Target, NHL repeat containing 4 from Tetrapoda (possibly a single domain of the protein): ALDRTFKIQSTHSVSSLRGPRFVCGAPAGGFVVSEECGDVKLFNCKRTLVGCLGARYRHQFGNPAGVCADVEGNIIVADEQHRAVHLFPQRGSPLCLVSKGLRKPAGVACSNSGLLFVADAGDNCVKIFKYRVRP

Starting design, a 65-residue minibinder: STLTIEVYLPGKVTVEVVPLADGRRKVIFRDEQGEIAAIFLKPDDVIESAVYDGDTFIVRIRLSN

Predicted structure:
Amino acid sequence: ALDRTFKIQSTHSVSSLRGPRFVCGAPAGGFVVSEECGDVKLFNCKRTLVGCLGARYRHQFGNPAGVCADVEGNIIVADEQHRAVHLFPQRGSPLCLVSKGLRKPAGVACSNSGLLFVADAGDNCVKIFKYRVRP
Amino acid sequence: STLTIEVYLPGKVTVEVVPLADGRRKVIFRDEQGEIAAIFLKPDDVIESAVYDGDTFIVRIRLSN
Repeated sequence: ALDRTFKIQSTHSVSSLRGPRFVCGAPAGGFVVSEECGDVKLFNCKRTLVGCLGARYRHQFGNPAGVCADVEGNIIVADEQHRAVHLFPQRGSPLCLVSKGLRKPAGVACSNSGLLFVADAGDNCVKIFKYRVRP
Repeated sequence: STLTIEVYLPGKVTVEVVPLADGRRKVIFRDEQGEIAAIFLKPDDVIESAVYDGDTFIVRIRLSN
């Protein structure tokens, strides 16, 4: 049997966060963190802050929650207060993927087939949306 | 404990339910271009509703343990 053991070799902290909520891997390496009633911060693989999605795209988050990245390098963010999910492309303007059918969106994930999964803590269910036409 | 899933699909969607040998049901969602998604339901899982709200097809499924 294959034994796969993951051990933590070191730990690091990032002191520039205020009320971190959700984290995901970033498209170019590094990671993305949403902050309570704040912005969504991007860090590179050296754990250095390289940007904030709200500031970069002139997008006002209400209360950003779940974050994920898709296979095309887009960052997808659920917003609990605005009851919406937005897509932030590497180039161009943000796109609102979902503006209806959400009560309290929390976690998000996406599939390679263009499905968006939203854990809705207000309706106690997982909501599934088609956000991309087939490859 | 239970979990509810709601599937939101735009446009014209058909639903096909395929019984499987192990007692589960495969629920296939298709549009004019083919299969969009599939969900596997245990025997006690329930499709509570499947309705249109405007141009969006919404299927509500309750999963049981």

The site centres on a target strand running from Asn124 to Lys130. Around it lie Leu115, also in a strand, and the loop residues Lys100, Gly101, Asp123, Val133 and Arg134. All structures and binding outcomes described here are computed, not measured. Each trial is compared with the baseline, the best design up to that point, and substitutions are carried forward only where stated.

## Trial 1: I5Y and Y8V

In the binder's first strand, I5Y adds an aromatic ring and Y8V removes one. The starting design has no reliable placement on the target, so neither original residue has assignable contacts. The pair is predicted to make the binder bind worse. The variant cannot be placed either, leaving the result without a structural explanation.

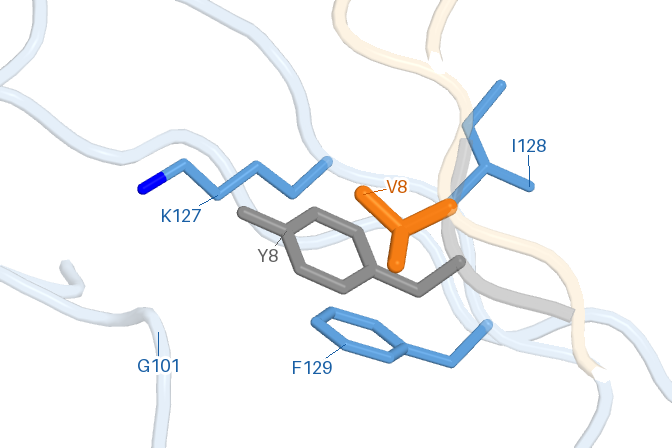
Y8V with target Gly101, Lys127, Ile128 and Phe129; close-ups show the old side chain in gray, the new one in orange and target residues in blue. Only one of the repeated predictions is pictured each time, with dashes for its possible hydrogen bonds; the text goes by what most predictions agree on, which may be fewer bonds.

## Trial 2: Y8N

Y8N replaces the same tyrosine, its contacts still undefined, with a small polar amide. Relative to the baseline, it is predicted to be detrimental to binding. No dependable pose emerges, although asparagine's low preference for strands may contribute.

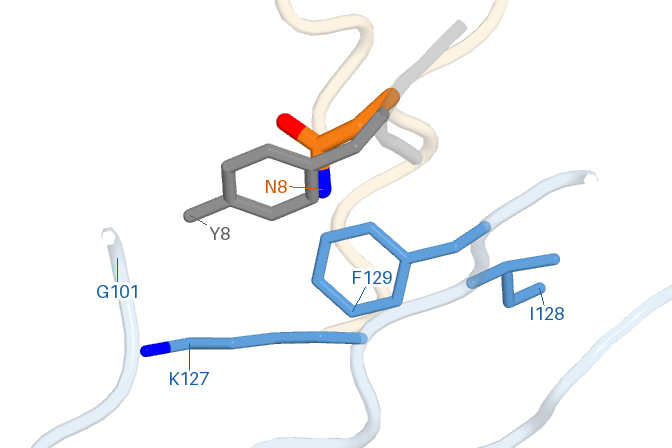
Y8N with target Gly101, Lys127, Ile128 and Phe129.

## Trial 3: T4F

T4F exchanges a first-strand threonine, also without assignable contacts, for a large hydrophobic ring. Once it is in the sequence, affinity is expected to be much higher, and this variant becomes the baseline.

The binder now has a well-defined pose. Phe4 packs against target Cys125 and forms backbone hydrogen bonds with target Asn124 and Val126, as in a sheet shared between two proteins. Threonine has the same backbone groups, so the ring probably acts by stabilizing the paired arrangement through its packing.

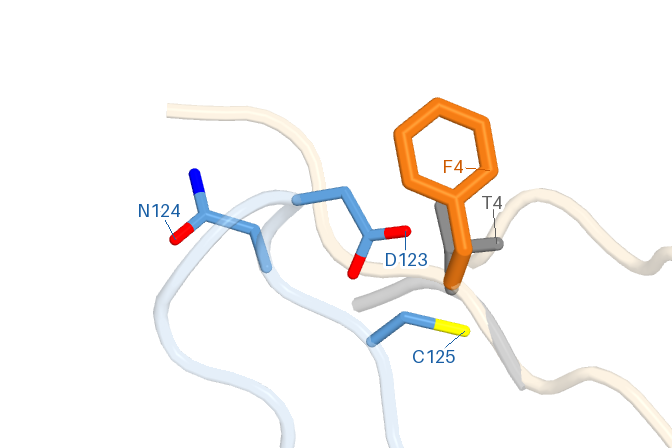
T4F with target Asp123, Asn124 and Cys125.

## Trial 4: Y8M

Y8M puts a flexible chain in place of Tyr8, which now rests against target Gly101, Lys127 and Phe129 and pairs its backbone with Ile128. Against the baseline, the variant loses on predicted affinity. Met8 keeps all of these contacts except Gly101, suggesting that a broad ring covers this patch better than a narrow chain.

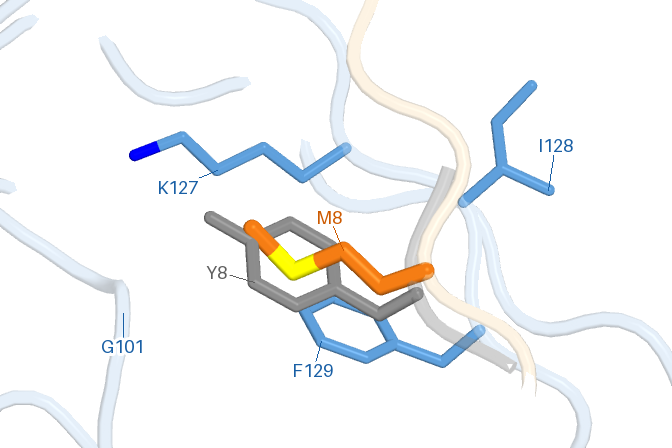
Y8M with target Gly101, Lys127, Ile128 and Phe129.

## Trial 5: I5M and Y8M

Y8M is combined with I5M, which replaces a first-strand isoleucine lying against target Ile128. In the model, the two make the binder bind worse.

Met5 still meets target Ile128, while Met8 keeps its backbone bond but packs only against target Phe129. Binder Glu6 loses contact with target Lys127, and binder Asp31 loses its salt bridge to target Lys130. A new hydrogen bond from the binder's Ile36 backbone to that lysine apparently does not compensate.

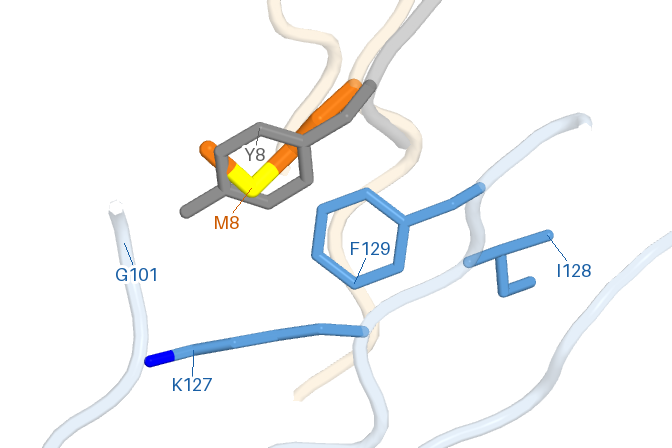
Y8M with target Gly101, Lys127, Ile128 and Phe129.

## Trial 6: E6Y and Y8I

E6Y replaces a first-strand glutamate that packs against target Cys125 and Lys127, pairs its backbone with Val126 and Ile128, and sits near the similarly charged Asp123. Y8I removes the ring beside target Gly101 and Phe129. The pair is predicted to be strongly detrimental to binding. The binder can no longer be placed reliably, so any relief of charge repulsion seems to be outweighed, though either substitution could be responsible.

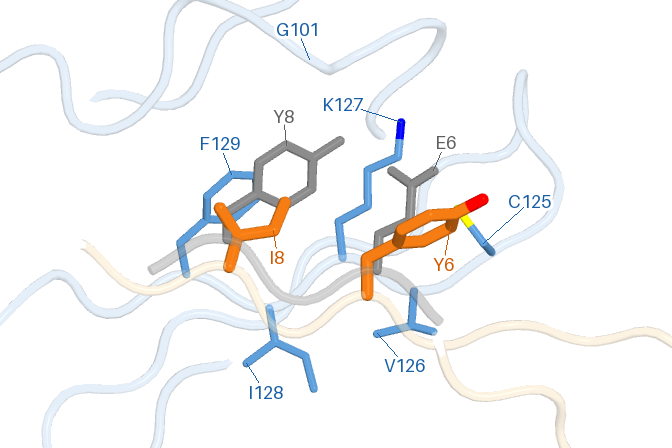
E6Y and Y8I with target Gly101 and Cys125 through Phe129.

## Trial 7: Y8F and L9D

Y8F removes the hydroxyl from the ring contacting target Gly101, Lys127 and Phe129. L9D makes the next residue, which only grazes target Lys130, acidic. With both in the sequence, computed affinity is much lower. No clear pose remains. Aspartate is a poor strand former and the more drastic change, but its effect is not separated from that of Y8F.

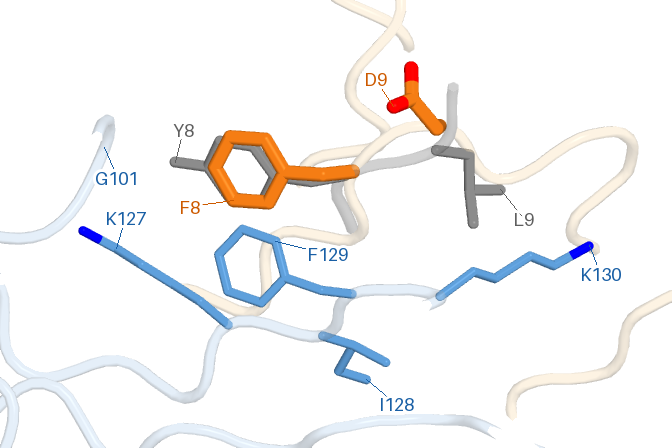
Y8F and L9D with target Gly101 and Lys127 through Lys130.

## Trial 8: V7F

V7F enlarges a first-strand valine that has only marginal contact with target Ile128. Against the baseline, the variant loses heavily on predicted affinity. Its placement becomes uncertain, perhaps because the ring crowds the interface or disturbs the binder's own packing. Light contact with the target need not mean there is room to grow.

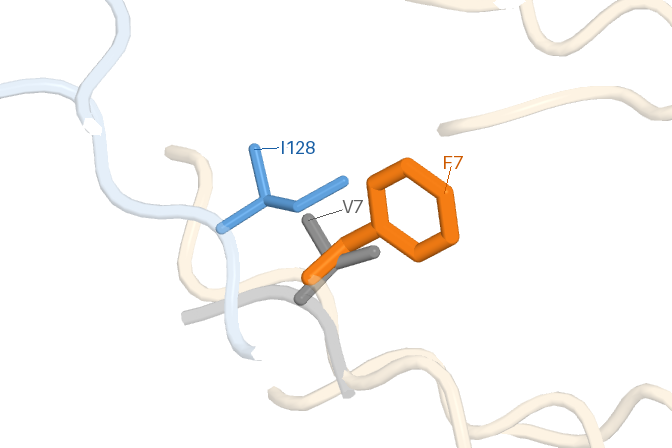
V7F with target Ile128.

## Trial 9: T2L

T2L places a hydrophobic chain in the binder's N-terminal loop, where Thr2 brushes target Asn124. It is predicted to make the binder bind worse.

Leu2 packs against target Cys125 and Val126, and the backbones of binder Leu3 and Ile36 gain hydrogen bonds to target Asn124 and Lys130, respectively. However, binder Ser1 loses its hydrogen bond to target Asn124, and binder Asp31 its salt bridge to target Lys130. The rearrangement appears to cost more than it gains.

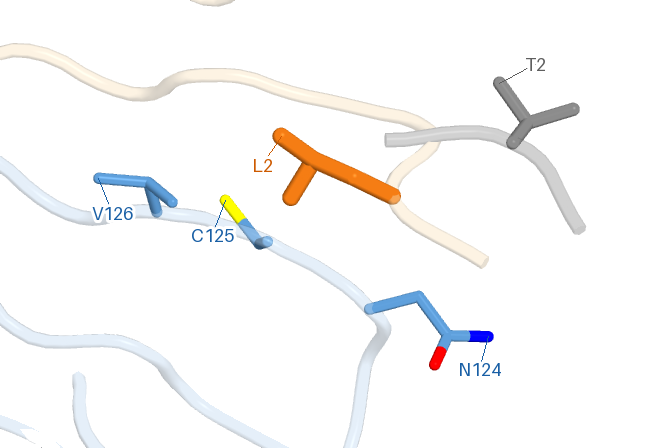
T2L with target Asn124, Cys125 and Val126, the old binder superposed on the new pose.

## Trial 10: Y8M and L9Y

Y8M again removes the ring lying on target Gly101, Lys127 and Phe129, while L9Y adds one at the position that skims target Lys130. Relative to the baseline, the combination is expected to be highly detrimental to binding. No reliable pose is obtained. Y8M alone is less damaging, which suggests that Tyr9 adds to the penalty. Adjacent strand side chains point in opposite directions, so one ring is unlikely to stand in for the other.

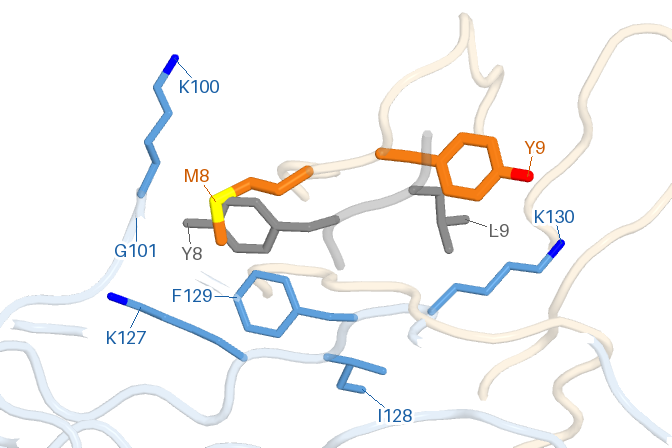
Y8M and L9Y with target Lys100, Gly101 and Lys127 through Lys130, the variant superposed on the earlier design's pose.

## Trial 11: E6Q and I39Q

E6Q neutralizes the glutamate that lies near target Asp123 and against Cys125 and Lys127. I39Q makes a fourth-strand residue polar where it lightly contacts target Ile128. Once both are present, predicted affinity is lower.

Gln6 keeps its backbone bonds and its contact with target Cys125 but loses Lys127, while Gln39 remains peripheral. The negative charge may help hold that lysine, or Ile39 may support the binder's fold.

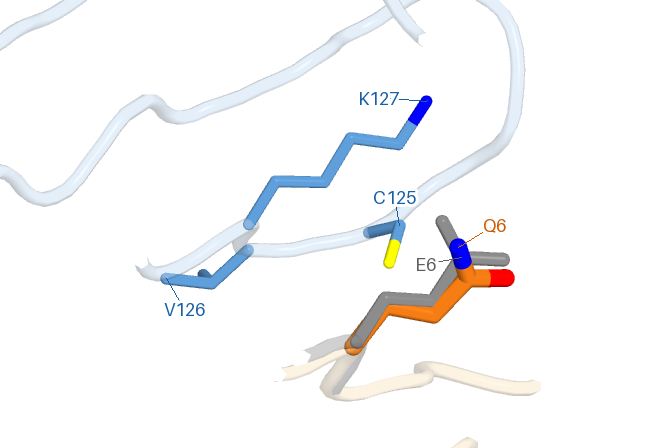
E6Q with target Cys125, Val126 and Lys127.

## Trial 12: E6W and D31Y

E6W and D31Y turn two acidic binder residues aromatic: Glu6, beside target Cys125 and Lys127, and the loop residue Asp31, salt-bridged to target Lys130. Against the baseline, this variant loses by a wide margin on modelled affinity. Its contacts cannot be assigned. Tyrosine cannot form the salt bridge and tryptophan may crowd the paired strands, so both are plausible causes.

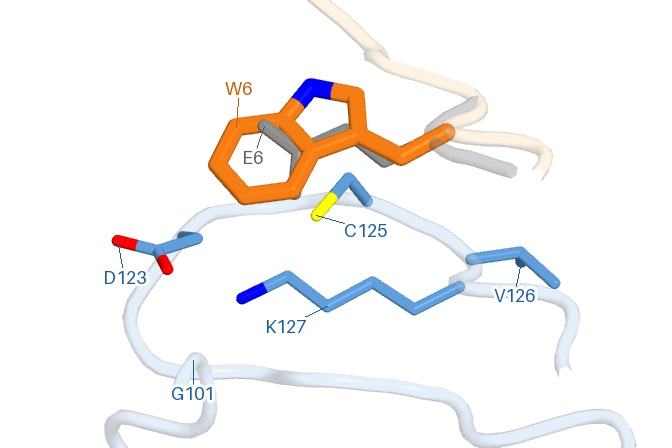
E6W with target Gly101, Asp123, Cys125, Val126 and Lys127.

## Trial 13: L9K and E35K

L9K and E35K introduce lysines in the first and fourth strands, where the original residues just reach target Lys130 and Arg134, respectively. Together they are predicted to make the binder bind much worse. The pose is no longer defined. Repulsion is a reasonable inference, since both substitutions put positive charge near basic target residues.

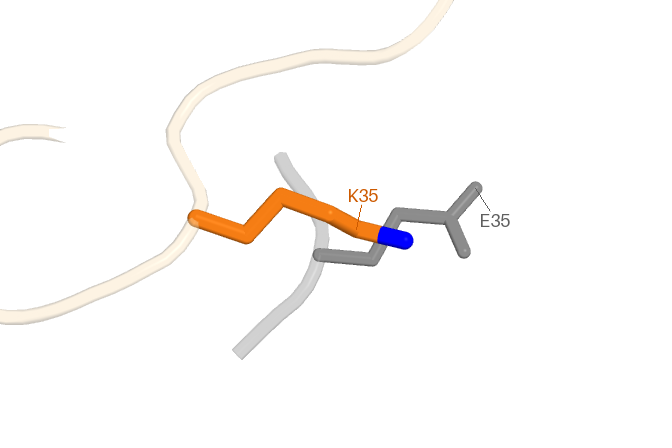
E35K, with no target residue close enough to be drawn.

## Trial 14: T2S and Y8W

T2S trims the loop residue that brushes target Asn124, and Y8W enlarges the ring on target Gly101, Lys127 and Phe129. The pair is predicted to be beneficial for binding, and both substitutions join T4F in the baseline.

Ser2 stays at the margin of the interface. Trp8 keeps the backbone bond to target Ile128 and the packing against Gly101 and Phe129, while exchanging Lys127 for Lys100. The indole's reach into this target loop may explain the gain, although a contribution from Ser2 cannot be excluded.

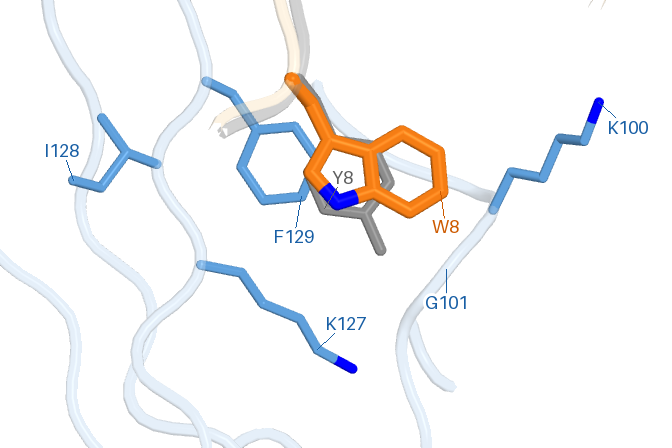
Y8W with target Lys100, Gly101, Lys127, Ile128 and Phe129.

## Trial 15: L3H and V7R

L3H and V7R replace two hydrophobic first-strand residues: Leu3, which lies against target Asn124, and Val7, which grazes target Ile128. With these in the sequence, affinity is expected to be far lower. There is no trustworthy pose to interpret. Arginine may be too large for position 7, as phenylalanine seems to be, but His3 could also contribute.

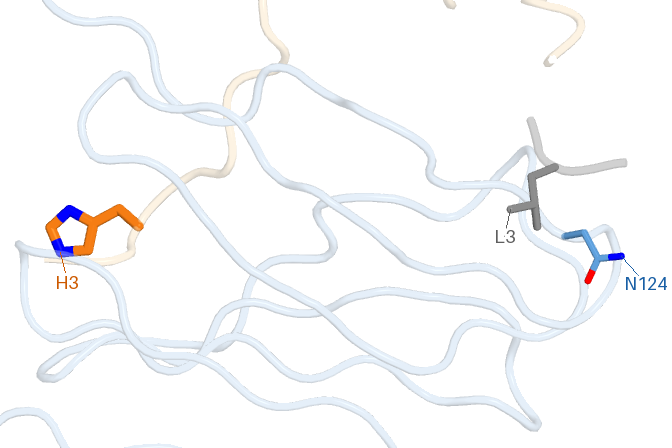
L3H with target Asn124, the variant superposed on the earlier design's pose.

## Trial 16: I5G and E6W

I5G deletes the side chain that meets target Ile128, and E6W replaces the glutamate beside target Cys125 and Lys127. Against the baseline, the variant loses heavily on computed affinity. It cannot be positioned with confidence. Glycine probably loosens the pairing strand, and aromatic residues at position 6 also accompany the large losses in trials 6 and 12, though never as the only change.

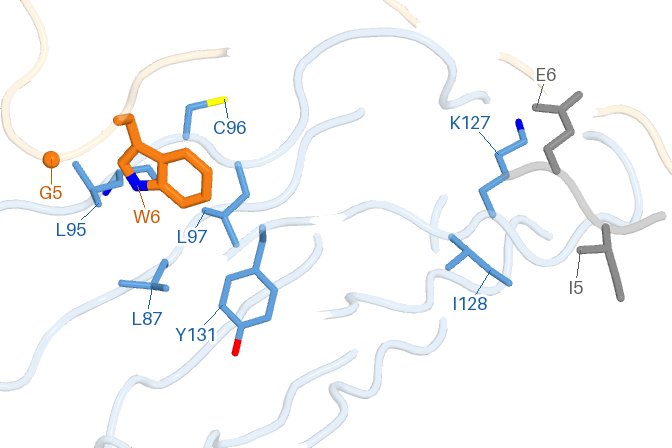
E6W and I5G with target residues including Leu97, Lys127 and Ile128, the variant superposed on the earlier design's pose.

## Trial 17: S2P and A37L

S2P restricts the N-terminal loop where it skims target Asn124, and A37L extends a fourth-strand alanine that scarcely reaches target Leu115. They are predicted to make the binder bind better, and both enter the baseline.

The Pro2 backbone forms a hydrogen bond to target Asn124, and Leu37 packs against target Leu115 and Ile128. A more ordered terminus and fuller burial of this hydrophobic patch could each contribute.

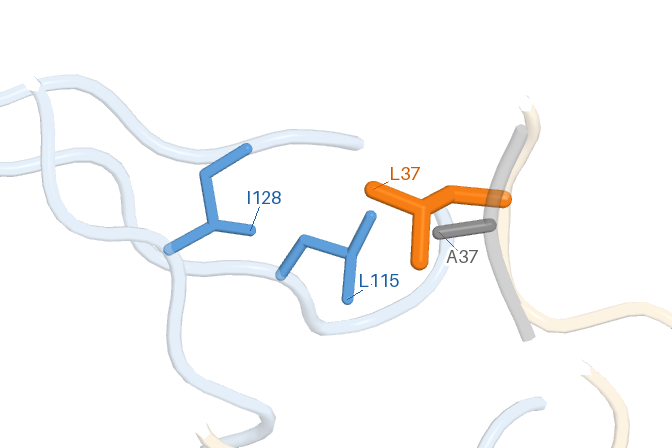
A37L with target Leu115 and Ile128.

## Trial 18: L3Q

L3Q puts a polar amide in place of the first-strand leucine resting on target Asn124. Relative to the baseline, it is expected to be detrimental to binding.

Gln3 retains that packing and adds a backbone bond to the same residue. However, binder Pro2 loses its hydrogen bond to target Asn124, and binder Asp31 loses a salt bridge to target Arg134. As with T2L, a local gain seems to be outweighed by losses elsewhere.

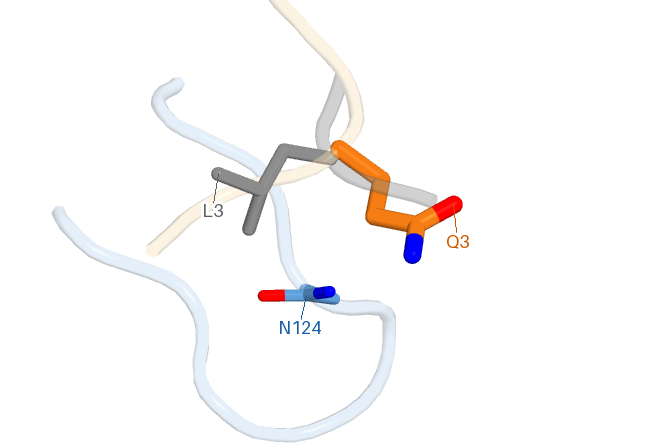
L3Q with target Asn124.

## Final design

The best design overall comes from trial 17 and differs from the start by T2P, T4F, Y8W and A37L. Its interface is modelled with confidence, and its predicted binding is far better than that of the starting design.

Final sequence: SPLFIEVWLPGKVTVEVVPLADGRRKVIFRDEQGEILAIFLKPDDVIESAVYDGDTFIVRIRLSN

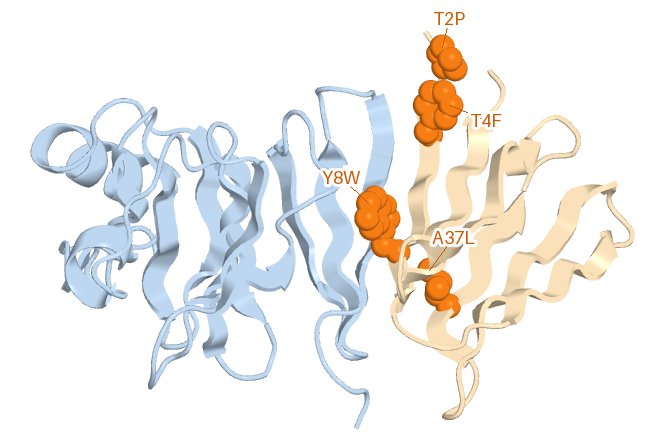
The whole final complex, with the target in pale blue, the binder in pale orange and the side chains that differ from the start as orange spheres.

## What the predictions favor

The predictions favor a binder strand that pairs with target Asn124, Val126 and Ile128 through the backbone of positions 4, 6 and 8. Phenylalanine at position 4, against target Cys125, has the clearest support because it is tested alone. Position 8 suits a large aromatic residue, tyrosine or tryptophan, spanning target Gly101 and Phe129. Glutamate remains at position 6 despite nearby target Asp123, although its replacements are tested only in pairs.

Around this strand, the preferred design places Leu37 on target Leu115 and Ile128, Pro2 and Leu3 at target Asn124, and Pro10 against target Lys130. Acidic binder residues complement the basic surroundings, with Asp31 bridging to target Lys130 and Arg134, and Asp53 to target Lys100.

The predictions disfavor bulk at position 7, nonaromatic residues at position 8, leucine at position 2 and glutamine at position 3. Paired substitutions also argue, less directly, for keeping the binder's aliphatic Ile5 and Leu9 and avoiding positive charge near target Lys130 and Arg134. Added contacts are favored when they leave the strand pairing and the existing salt bridges intact.